# Nanobody replacements at an acidic, helical site on Imm6

A methionine lies among the helices of this site on the Clostridium immunity protein Imm6, a hydrophobic spot on a surface rich in aspartate and glutamate. The binder is a 115-residue nanobody. All structures and binding effects here are model predictions, not experimental findings.

Target sequence: MIIKLDGICENGKAAVALIMSEITLNSIEQHNTEYKFCRDAIDMCWEWLEGGNVNKYEICSLIANDNKCLADITSNTEDDKLGNKYGTIMISVSYVAWQAYNKENNYHYPQYLEIIDDEYLVELIKDLIEIDKFITEEI

Starting nanobody: QVQLVESGGGLVQAGGSLRLSCAASGFTVSREHMYWYRQAPGKEREWVAAIYGRKGSTEYADSVKGRFTISRDNAKNTVYLQMNSLKPEDTAVYYCYVFYRRKYWGQGTQVTVSA

In silico complex, binder last:
Amino acid sequence: MIIKLDGICENGKAAVALIMSEITLNSIEQHNTEYKFCRDAIDMCWEWLEGGNVNKYEICSLIANDNKCLADITSNTEDDKLGNKYGTIMISVSYVAWQAYNKENNYHYPQYLEIIDDEYLVELIKDLIEIDKFITEEI
Amino acid sequence: QVQLVESGGGLVQAGGSLRLSCAASGFTVSREHMYWYRQAPGKEREWVAAIYGRKGSTEYADSVKGRFTISRDNAKNTVYLQMNSLKPEDTAVYYCYVFYRRKYWGQGTQVTVSA
Repeated sequence: MIIKLDGICENGKAAVALIMSEITLNSIEQHNTEYKFCRDAIDMCWEWLEGGNVNKYEICSLIANDNKCLADITSNTEDDKLGNKYGTIMISVSYVAWQAYNKENNYHYPQYLEIIDDEYLVELIKDLIEIDKFITEEI
Repeated sequence: QVQLVESGGGLVQAGGSLRLSCAASGFTVSREHMYWYRQAPGKEREWVAAIYGRKGSTEYADSVKGRFTISRDNAKNTVYLQMNSLKPEDTAVYYCYVFYRRKYWGQGTQVTVSA
């Protein structure tokens, strides 16, 4: 399947990434210890997108820092299915951070954002379409 | 599914050379930061070399600069570590590593450098 992002503005692309993270989070049970962190991370990204008082450095700290971050959550989760869901949320947040840098015309990204581009957004969409196809094929 | 498979380790005399390979699947090597680490007996795993993203810029630990070269063959989706002028202190298990949504390590390949 070929997915093209033609005609979607950059804020719209960031919104698509966040919608993918919402779908992913909805598949994670709320009693999971990392659910609240993921919820708060996604909420912070929405606040940035809506013009709130969130800067690109605060978004980046959700991905990687010396304390609690998505990169550690994904790596420390032994269950592959759950870890992959956290990984999807991390990539969505990373895409938003990348857009936040671009919006400021700042192309001196942290190293972990240097690999982010629109292809990662396409990959997120493909991943969730494959899950939906599997579900819709049941009787 | 992401998989990293190292090969090319072995026993070599000091001053010799080896070339390690890391065959990757489940992601595109040329789009990611790829790393080599090593772990000597009784020591912590240490970073050795990196090749970064689409640009393919490289970085090395001081202990291996000028002797080791990281490279990749994008058509084969494979990363290499050319190790020249090997020393006994290079003896370690060498690991290929990528962070692609999560951390992935290969199983490692043993390099033994005899005096």

Numbering is sequential along each chain and follows no antibody scheme. At the start, the binder's CDR3 sets Phe99 against the target's Met90, while its Arg101 and Arg102 pair with target Asp127 and Asp80, respectively. Binder His33 in CDR1 and Tyr52 in CDR2 meet target Gln111. Each variant is made from the running best, initially this design.

## Ala for Gly53, Arg for Lys103

With alanine in place of Gly53 and arginine in place of Lys103, the predicted interaction with the target benefits. Position 53 in CDR2 only grazes target Ile115 either way. In CDR3, lysine simply rests against target Ser75, whereas arginine adds hydrogen bonding to it and a salt bridge to target Asp72. Binder Arg54 also gains a hydrogen bond to the Ile115 backbone. Arginine looks the likelier contributor, though it is not tested alone. Both replacements enter the running best.

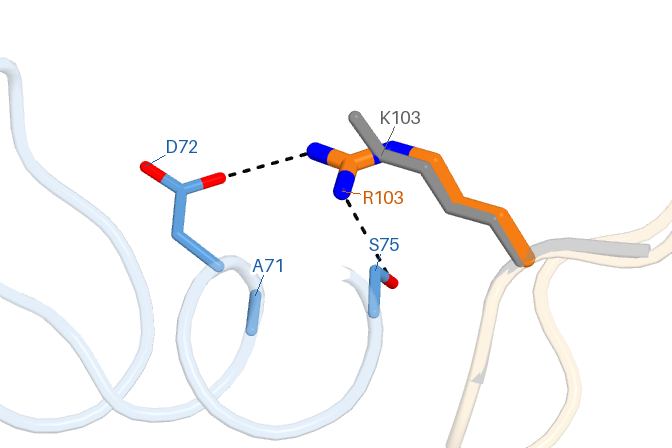
Arginine (orange) in place of Lys103 (gray), with target Ala71, Asp72 and Ser75 (blue). Here and below, any dashes link polar atoms that lie close in one sampled model; the text follows the consensus of the predictions, so the two can differ.

## Asp for Arg102, Thr for Arg103

Modeling suggests that, with aspartate in place of Arg102 and threonine in place of Arg103, the binder loses much of its affinity. These CDR3 arginines pair with target Asp80 and Asp72, and the variant cannot be placed reliably. Removing their positive charges and adding a carboxylate probably suits this acidic patch poorly. Neither replacement is kept.

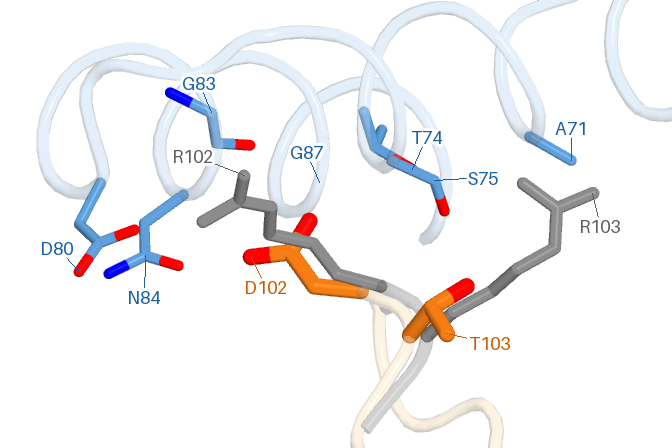
Aspartate in place of Arg102 and threonine in place of Arg103, overlaid on the earlier pose near target Ser75 and Asp80.

## Asn for His33

The form with asparagine in place of His33 is predicted to grip the target far less tightly. Histidine lies against target Gln111 and Ile115 and hydrogen bonds to the Gln111 backbone. No dependable pose emerges for the variant, suggesting that the smaller amide cannot stand in for the ring in these surroundings. The running best is unchanged.

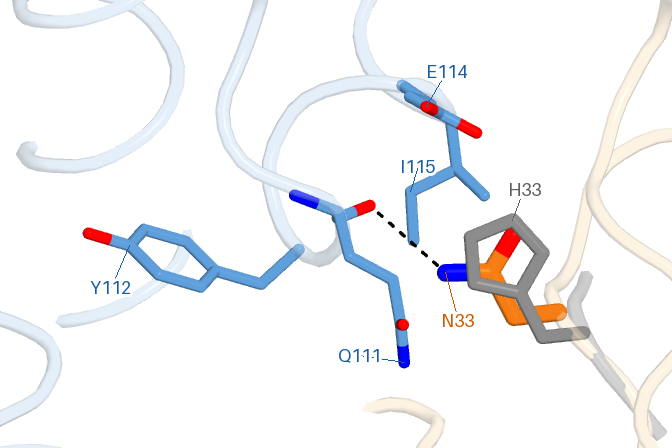
Asparagine in place of His33, with target Gln111, Tyr112 and Ile115.

## Met for Arg54, Lys for Arg102

All told, the variant with methionine in place of Arg54 and lysine in place of Arg102 is computed to bind about as well as the running best. The arginines' salt bridges to target Asp117 and Asp80 disappear. Methionine only brushes target Glu114 and Ile115, and lysine lies against target Asn84. The pose shifts, however, and new hydrogen bonds from binder His33 to the target's Tyr112 backbone and from binder Tyr37 to target Ser75 may compensate. The variant is not carried forward.

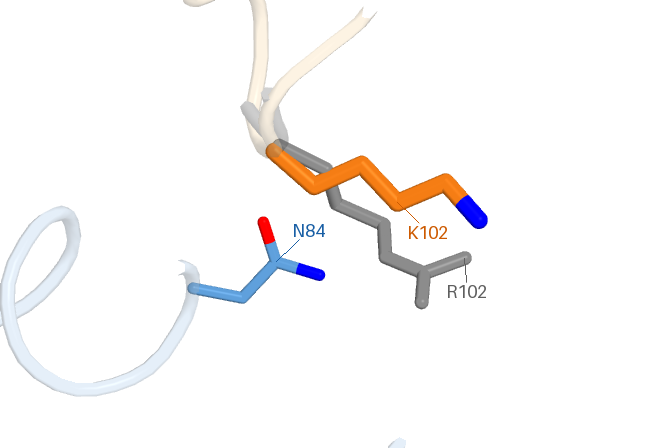
Lysine in place of Arg102 beside target Asn84, with the old binder overlaid on the new pose.

## Thr for Tyr52, Gln for Arg101

Threonine in place of Tyr52, together with glutamine in place of Arg101, likely disfavors complex formation, and the predicted loss is large. The variant gives up a ring against target Gln111 and the charge that pairs with target Asp127, and its placement is uncertain. Either loss could matter. The running best stands.

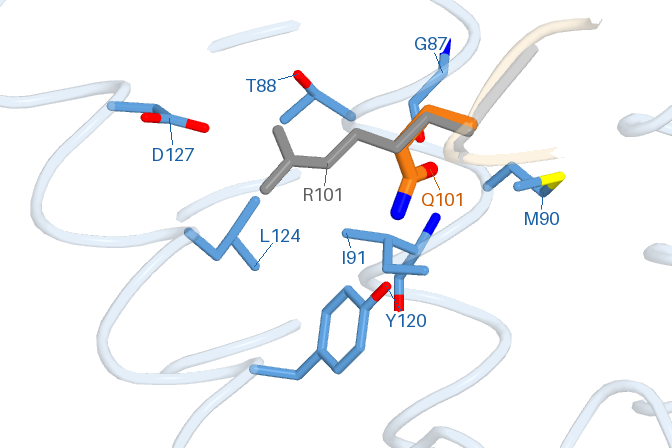
Glutamine in place of Arg101, overlaid on the earlier pose near target Gly87 and Asp127.

## Asn for Tyr35, Asp for Tyr104

Taken together, asparagine in place of Tyr35 and aspartate in place of Tyr104 appear to disfavor binding in the model. The tyrosines, in CDR1 and CDR3, only skim target Gln111 and Asn84, and their successors make no lasting contact. The binder shifts, gaining some contacts but losing others, including its Arg31 salt bridge to target Glu123. The rings may help by supporting the loops, and both stay.

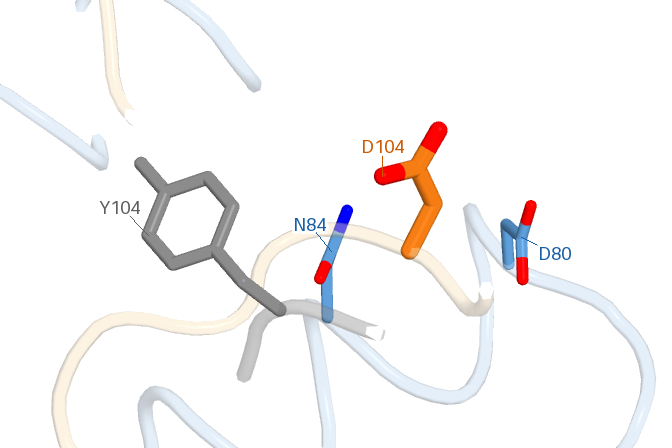
Aspartate in place of Tyr104 near target Asp80 and Asn84, with the old binder overlaid on the new pose.

## Leu for Phe99

With leucine in place of Phe99, the predicted interaction suffers. The CDR3 phenylalanine sits against target Ala71 and Met90, while the variant has no trustworthy pose. Leucine is also hydrophobic, so the size or flatness of the ring probably matters here. Phe99 is retained.

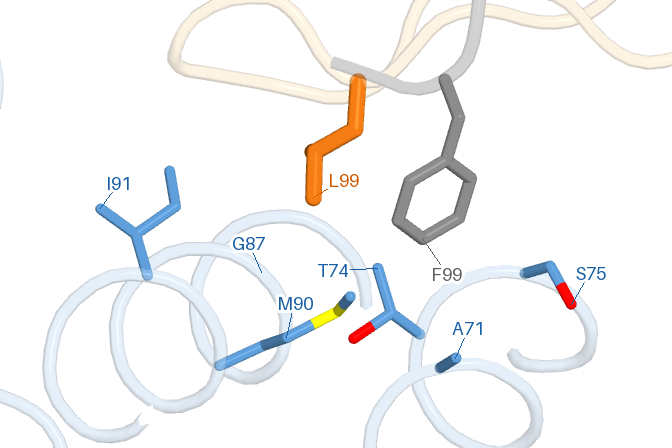
Leucine in place of Phe99, with target Ala71, Met90 and Ile91.

## Leu for His33, His for Arg103

Modeling suggests that, with leucine in place of His33 and histidine in place of Arg103, the binder's affinity drops sharply. The complex cannot be modeled with confidence. A leucine side chain cannot hydrogen bond to the target's Gln111 backbone, and histidine, shorter than arginine and mostly neutral, is a poorer partner for target Asp72. Either could be responsible, and neither is kept.

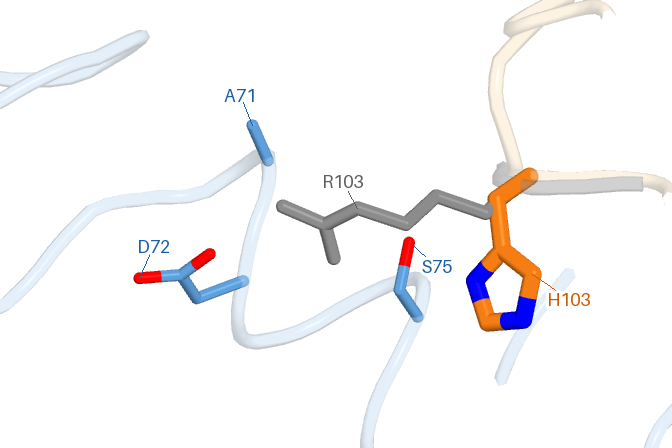
Histidine in place of Arg103, overlaid on the earlier pose near target Asp72 and Ser75.

## Phe for Tyr52

The form with phenylalanine in place of Tyr52 is predicted to grip the target more tightly. Without its hydroxyl, the ring meets target Tyr112 as well as Gln111, and the pose shifts. Binder His33 moves its hydrogen bond from the Gln111 backbone to that of Tyr112, framework Tyr37 bonds to target Ser75, and binder Arg31 loses its salt bridge to target Glu123. The gain may owe as much to this reseating as to the ring.

This becomes the running best. In its pose, binder Arg103 reaches target Asp80 and the backbone of Thr74 and Thr77, a niche previously filled by binder Arg102.

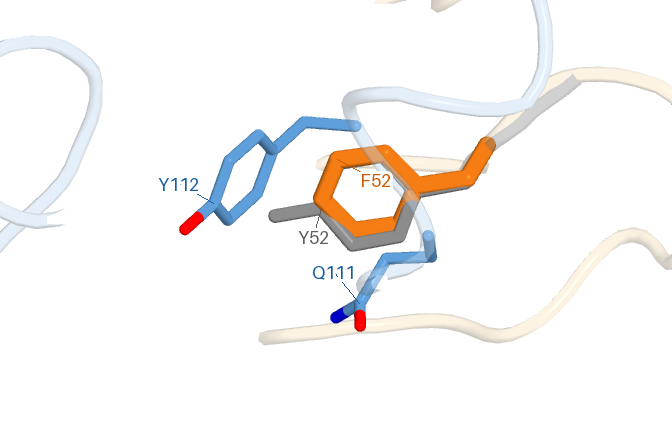
Phenylalanine in place of Tyr52 beside target Gln111 and Tyr112, with the old binder overlaid on the new pose.

## Asn for Tyr97, Tyr for Arg102

All told, the variant with asparagine in place of Tyr97 and tyrosine in place of Arg102 is expected to bind far more weakly. CDR3 loses a ring against target Ser75 and a charge paired with target Asp80, and no convincing pose results. The two effects cannot be separated. The running best stands.

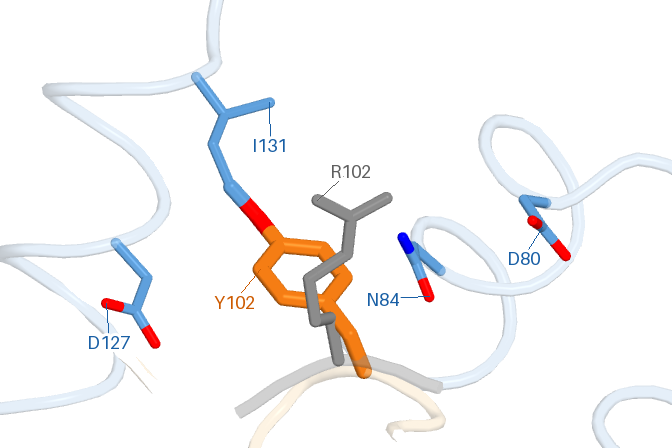
Tyrosine in place of Arg102, with target Asp80, Asn84 and Asp127.

## Asn for Glu32, Tyr for Phe52, Arg for Lys55, Lys for Arg103

Combining asparagine in place of Glu32, tyrosine in place of Phe52, arginine in place of Lys55 and lysine in place of Arg103 is predicted to disfavor complex formation strongly. In the running best, Glu32 grazes target Ile115, Phe52 meets target Gln111 and Tyr112, and Lys55 pairs with target Glu114. Lysine at 103 keeps the charge but may not match arginine's spread of hydrogen bonds to the target backbone. Without a reliable pose, the cause remains open. None is kept.

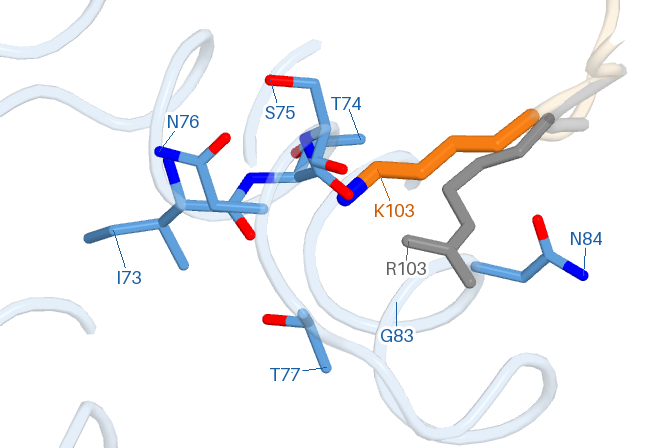
Lysine in place of Arg103, overlaid on the earlier pose near target Thr74, Thr77 and Asn84.

## Val for Glu32, Asn for His33

Taken together, valine in place of Glu32 and asparagine in place of His33 appear to favor binding greatly in the model. Valine settles against target Ile115, a hydrophobic side chain that glutamate hardly reaches. Asparagine preserves histidine's contact with Ile115 and its hydrogen bond to the target's Tyr112 backbone. In CDR2, Ala53 now meets Ile115 too, Arg54 pairs with target Asp117, and Ser57 touches target Gln111.

Asparagine alone fares badly in the earlier design, so its value seems to depend on the neighboring valine, the shifted pose with Phe52, or both. The pair joins the running best.

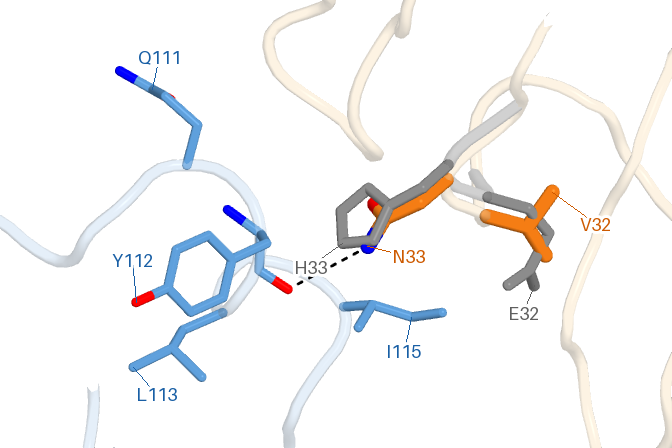
Valine in place of Glu32 and asparagine in place of His33, with target Tyr112 and Ile115.

## Leu for Phe52

With leucine in place of Phe52, the predicted interaction suffers badly. Leucine still reaches target Gln111 but not Tyr112. Binder Asn33 loses its bond to the Tyr112 backbone, Ala53 its contact with target Ile115, and Lys55 its salt bridge to target Glu114. An aromatic ring here probably helps seat both CDR1 and CDR2. Leucine is not adopted.

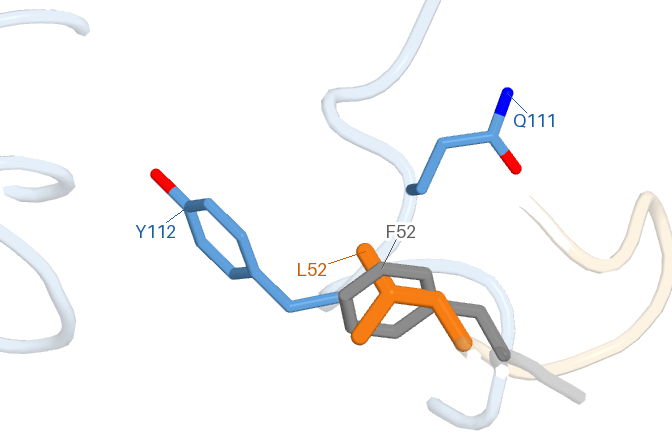
Leucine in place of Phe52, with target Gln111 and Tyr112.

## Phe for Val29, Tyr for Phe52

Modeling suggests that, with phenylalanine in place of Val29 and tyrosine in place of Phe52, the binder loses a great deal of affinity. Direct contacts do not explain this: position 29 has no lasting target contact either way, and tyrosine keeps phenylalanine's partners. Despite gains elsewhere, binder Val32 and Ala53 come away from target Ile115, and Lys55 loses its salt bridge. Extra bulk at 29 may disturb CDR1, but the hydroxyl could also contribute. The running best is unchanged.

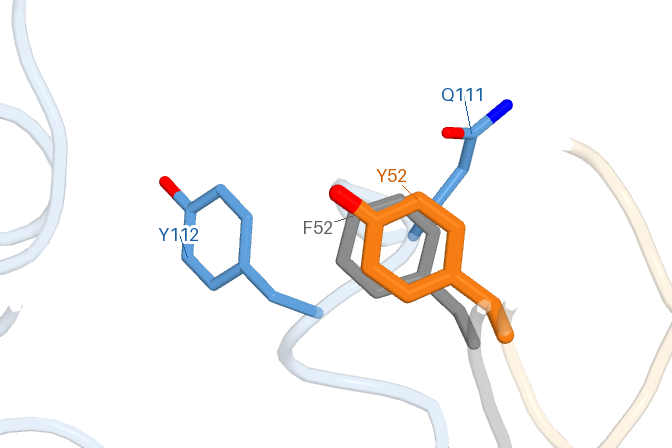
Tyrosine in place of Phe52, with target Gln111 and Tyr112.

## Leu for Tyr97, Ala for Tyr100, His for Arg101, Tyr for Arg102

The form with leucine in place of Tyr97, alanine in place of Tyr100, histidine in place of Arg101 and tyrosine in place of Arg102 is predicted to grip far less tightly. The original tyrosines touch target Ser75 and Tyr120, Arg101 pairs with target Glu123 and Asp127, and Arg102 lies along target Asn84. No credible pose is found, plausibly because CDR3 loses packing and charge at once. None is carried forward.

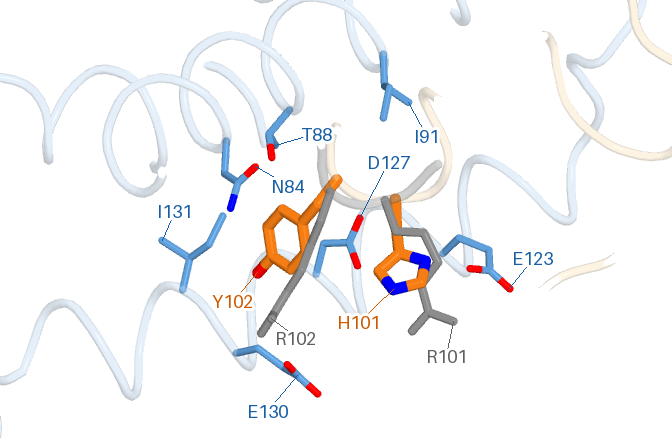
Histidine in place of Arg101 and tyrosine in place of Arg102, with target Asn84, Glu123 and Asp127.

## Met for Asn33

All told, the variant with methionine in place of Asn33 is computed to bind more weakly. Methionine touches target Tyr112 but gives up the backbone hydrogen bond there and the contact with target Ile115. Binder Val32 and Ala53 also lose their hold on Ile115. A compact polar side chain seems to fit better, and Asn33 stays.

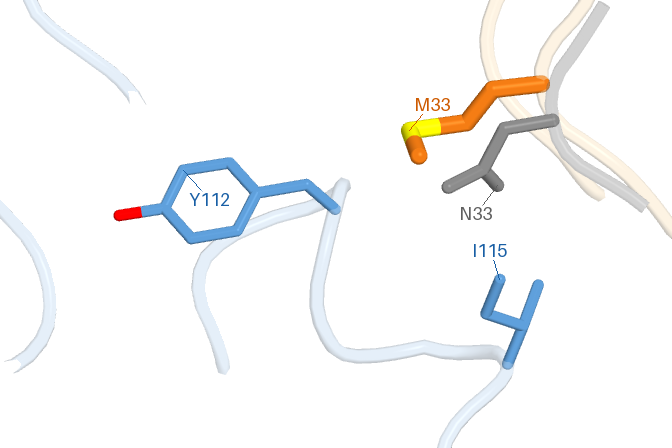
Methionine in place of Asn33, with target Tyr112 and Ile115.

## Tyr for Phe52, Gly for Ala53, Tyr for Arg54, Leu for Arg101

Combining tyrosine in place of Phe52, glycine in place of Ala53, tyrosine in place of Arg54 and leucine in place of Arg101 is predicted to favor complex formation. Tyr52 keeps target Gln111 and Tyr112, but Gly53 and Val32 loosen from target Ile115. Tyr54 makes no steady contact, giving up the salt bridge to target Asp117.

Leu101 forfeits arginine's salt bridges to target Glu123 and Asp127, yet lies against both and adds target Leu124. Binder Arg102 takes over the pairing with Asp127. Hydrophobic contact with that charge still matched may explain the gain, though no replacement is isolated. All four enter the running best.

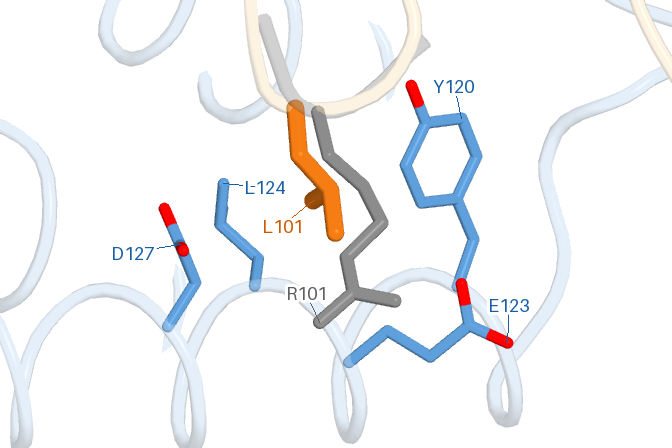
Leucine in place of Arg101, with target Glu123, Leu124 and Asp127.

## Tyr for Arg103

Taken on its own, tyrosine in place of Arg103 appears to disfavor binding severely in the model. Tyrosine occupies the same niche and hydrogen bonds to target Asp80 and the Thr77 backbone, but the salt bridge and the bond to the target's Thr74 backbone are gone. A neutral hydroxyl seems a poor substitute for the charged guanidinium group. Arg103 stays.

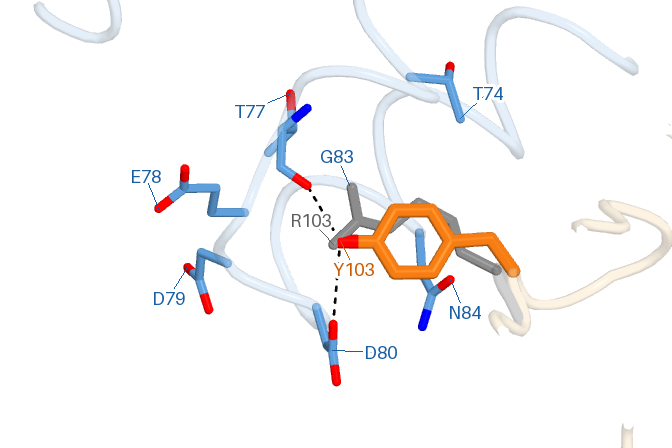
Tyrosine in place of Arg103, with target Thr74, Thr77 and Asp80.

## The resulting design and what Imm6 wants

The best design overall has valine in place of Glu32, asparagine in place of His33, tyrosine in place of Arg54, leucine in place of Arg101 and arginine in place of Lys103. It is predicted to bind far better than the start, with a confidently modeled interface.

Final sequence: QVQLVESGGGLVQAGGSLRLSCAASGFTVSRVNMYWYRQAPGKEREWVAAIYGYKGSTEYADSVKGRFTISRDNAKNTVYLQMNSLKPEDTAVYYCYVFYLRRYWGQGTQVTVSA

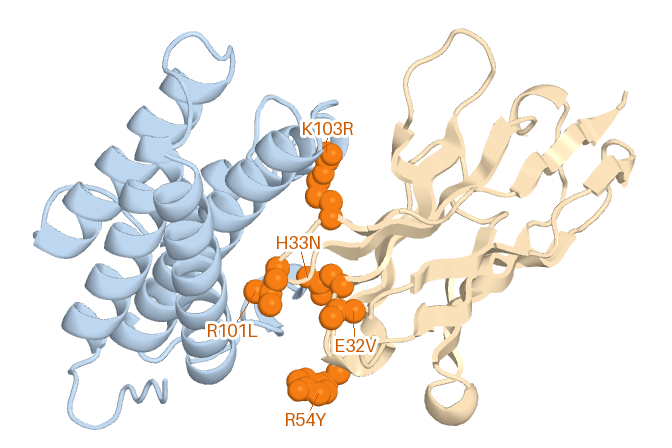
The final complex, with the target pale blue, the binder pale orange and side chains that differ from the start as orange spheres.

The predictions favor a CDR3 that combines positive charge with hydrophobic packing. Arginine at 103 suits target Asp80 and the nearby backbone, and phenylalanine at 99 covers target Met90 and Ile91. Leucine at 101 fits beside target Leu124, at least when Arg102 pairs with target Asp127. Binder Tyr37, Tyr97 and Trp105 gather around target Ser75.

Along the target's Gln111 to Ile115 stretch, the predictions favor an aromatic ring at binder position 52, with the choice of phenylalanine or tyrosine depending on the other replacements. Position 33 calls for a side chain that can hydrogen bond to the target backbone, and asparagine does best here when paired with Val32 in the shifted pose.

The modeled results argue against leucine at 52 or 99, methionine at 33, tyrosine at 103, and stripping the positive charge from 102 and 103. A replacement judged in one pose is worth retesting once its neighbors or the pose have changed.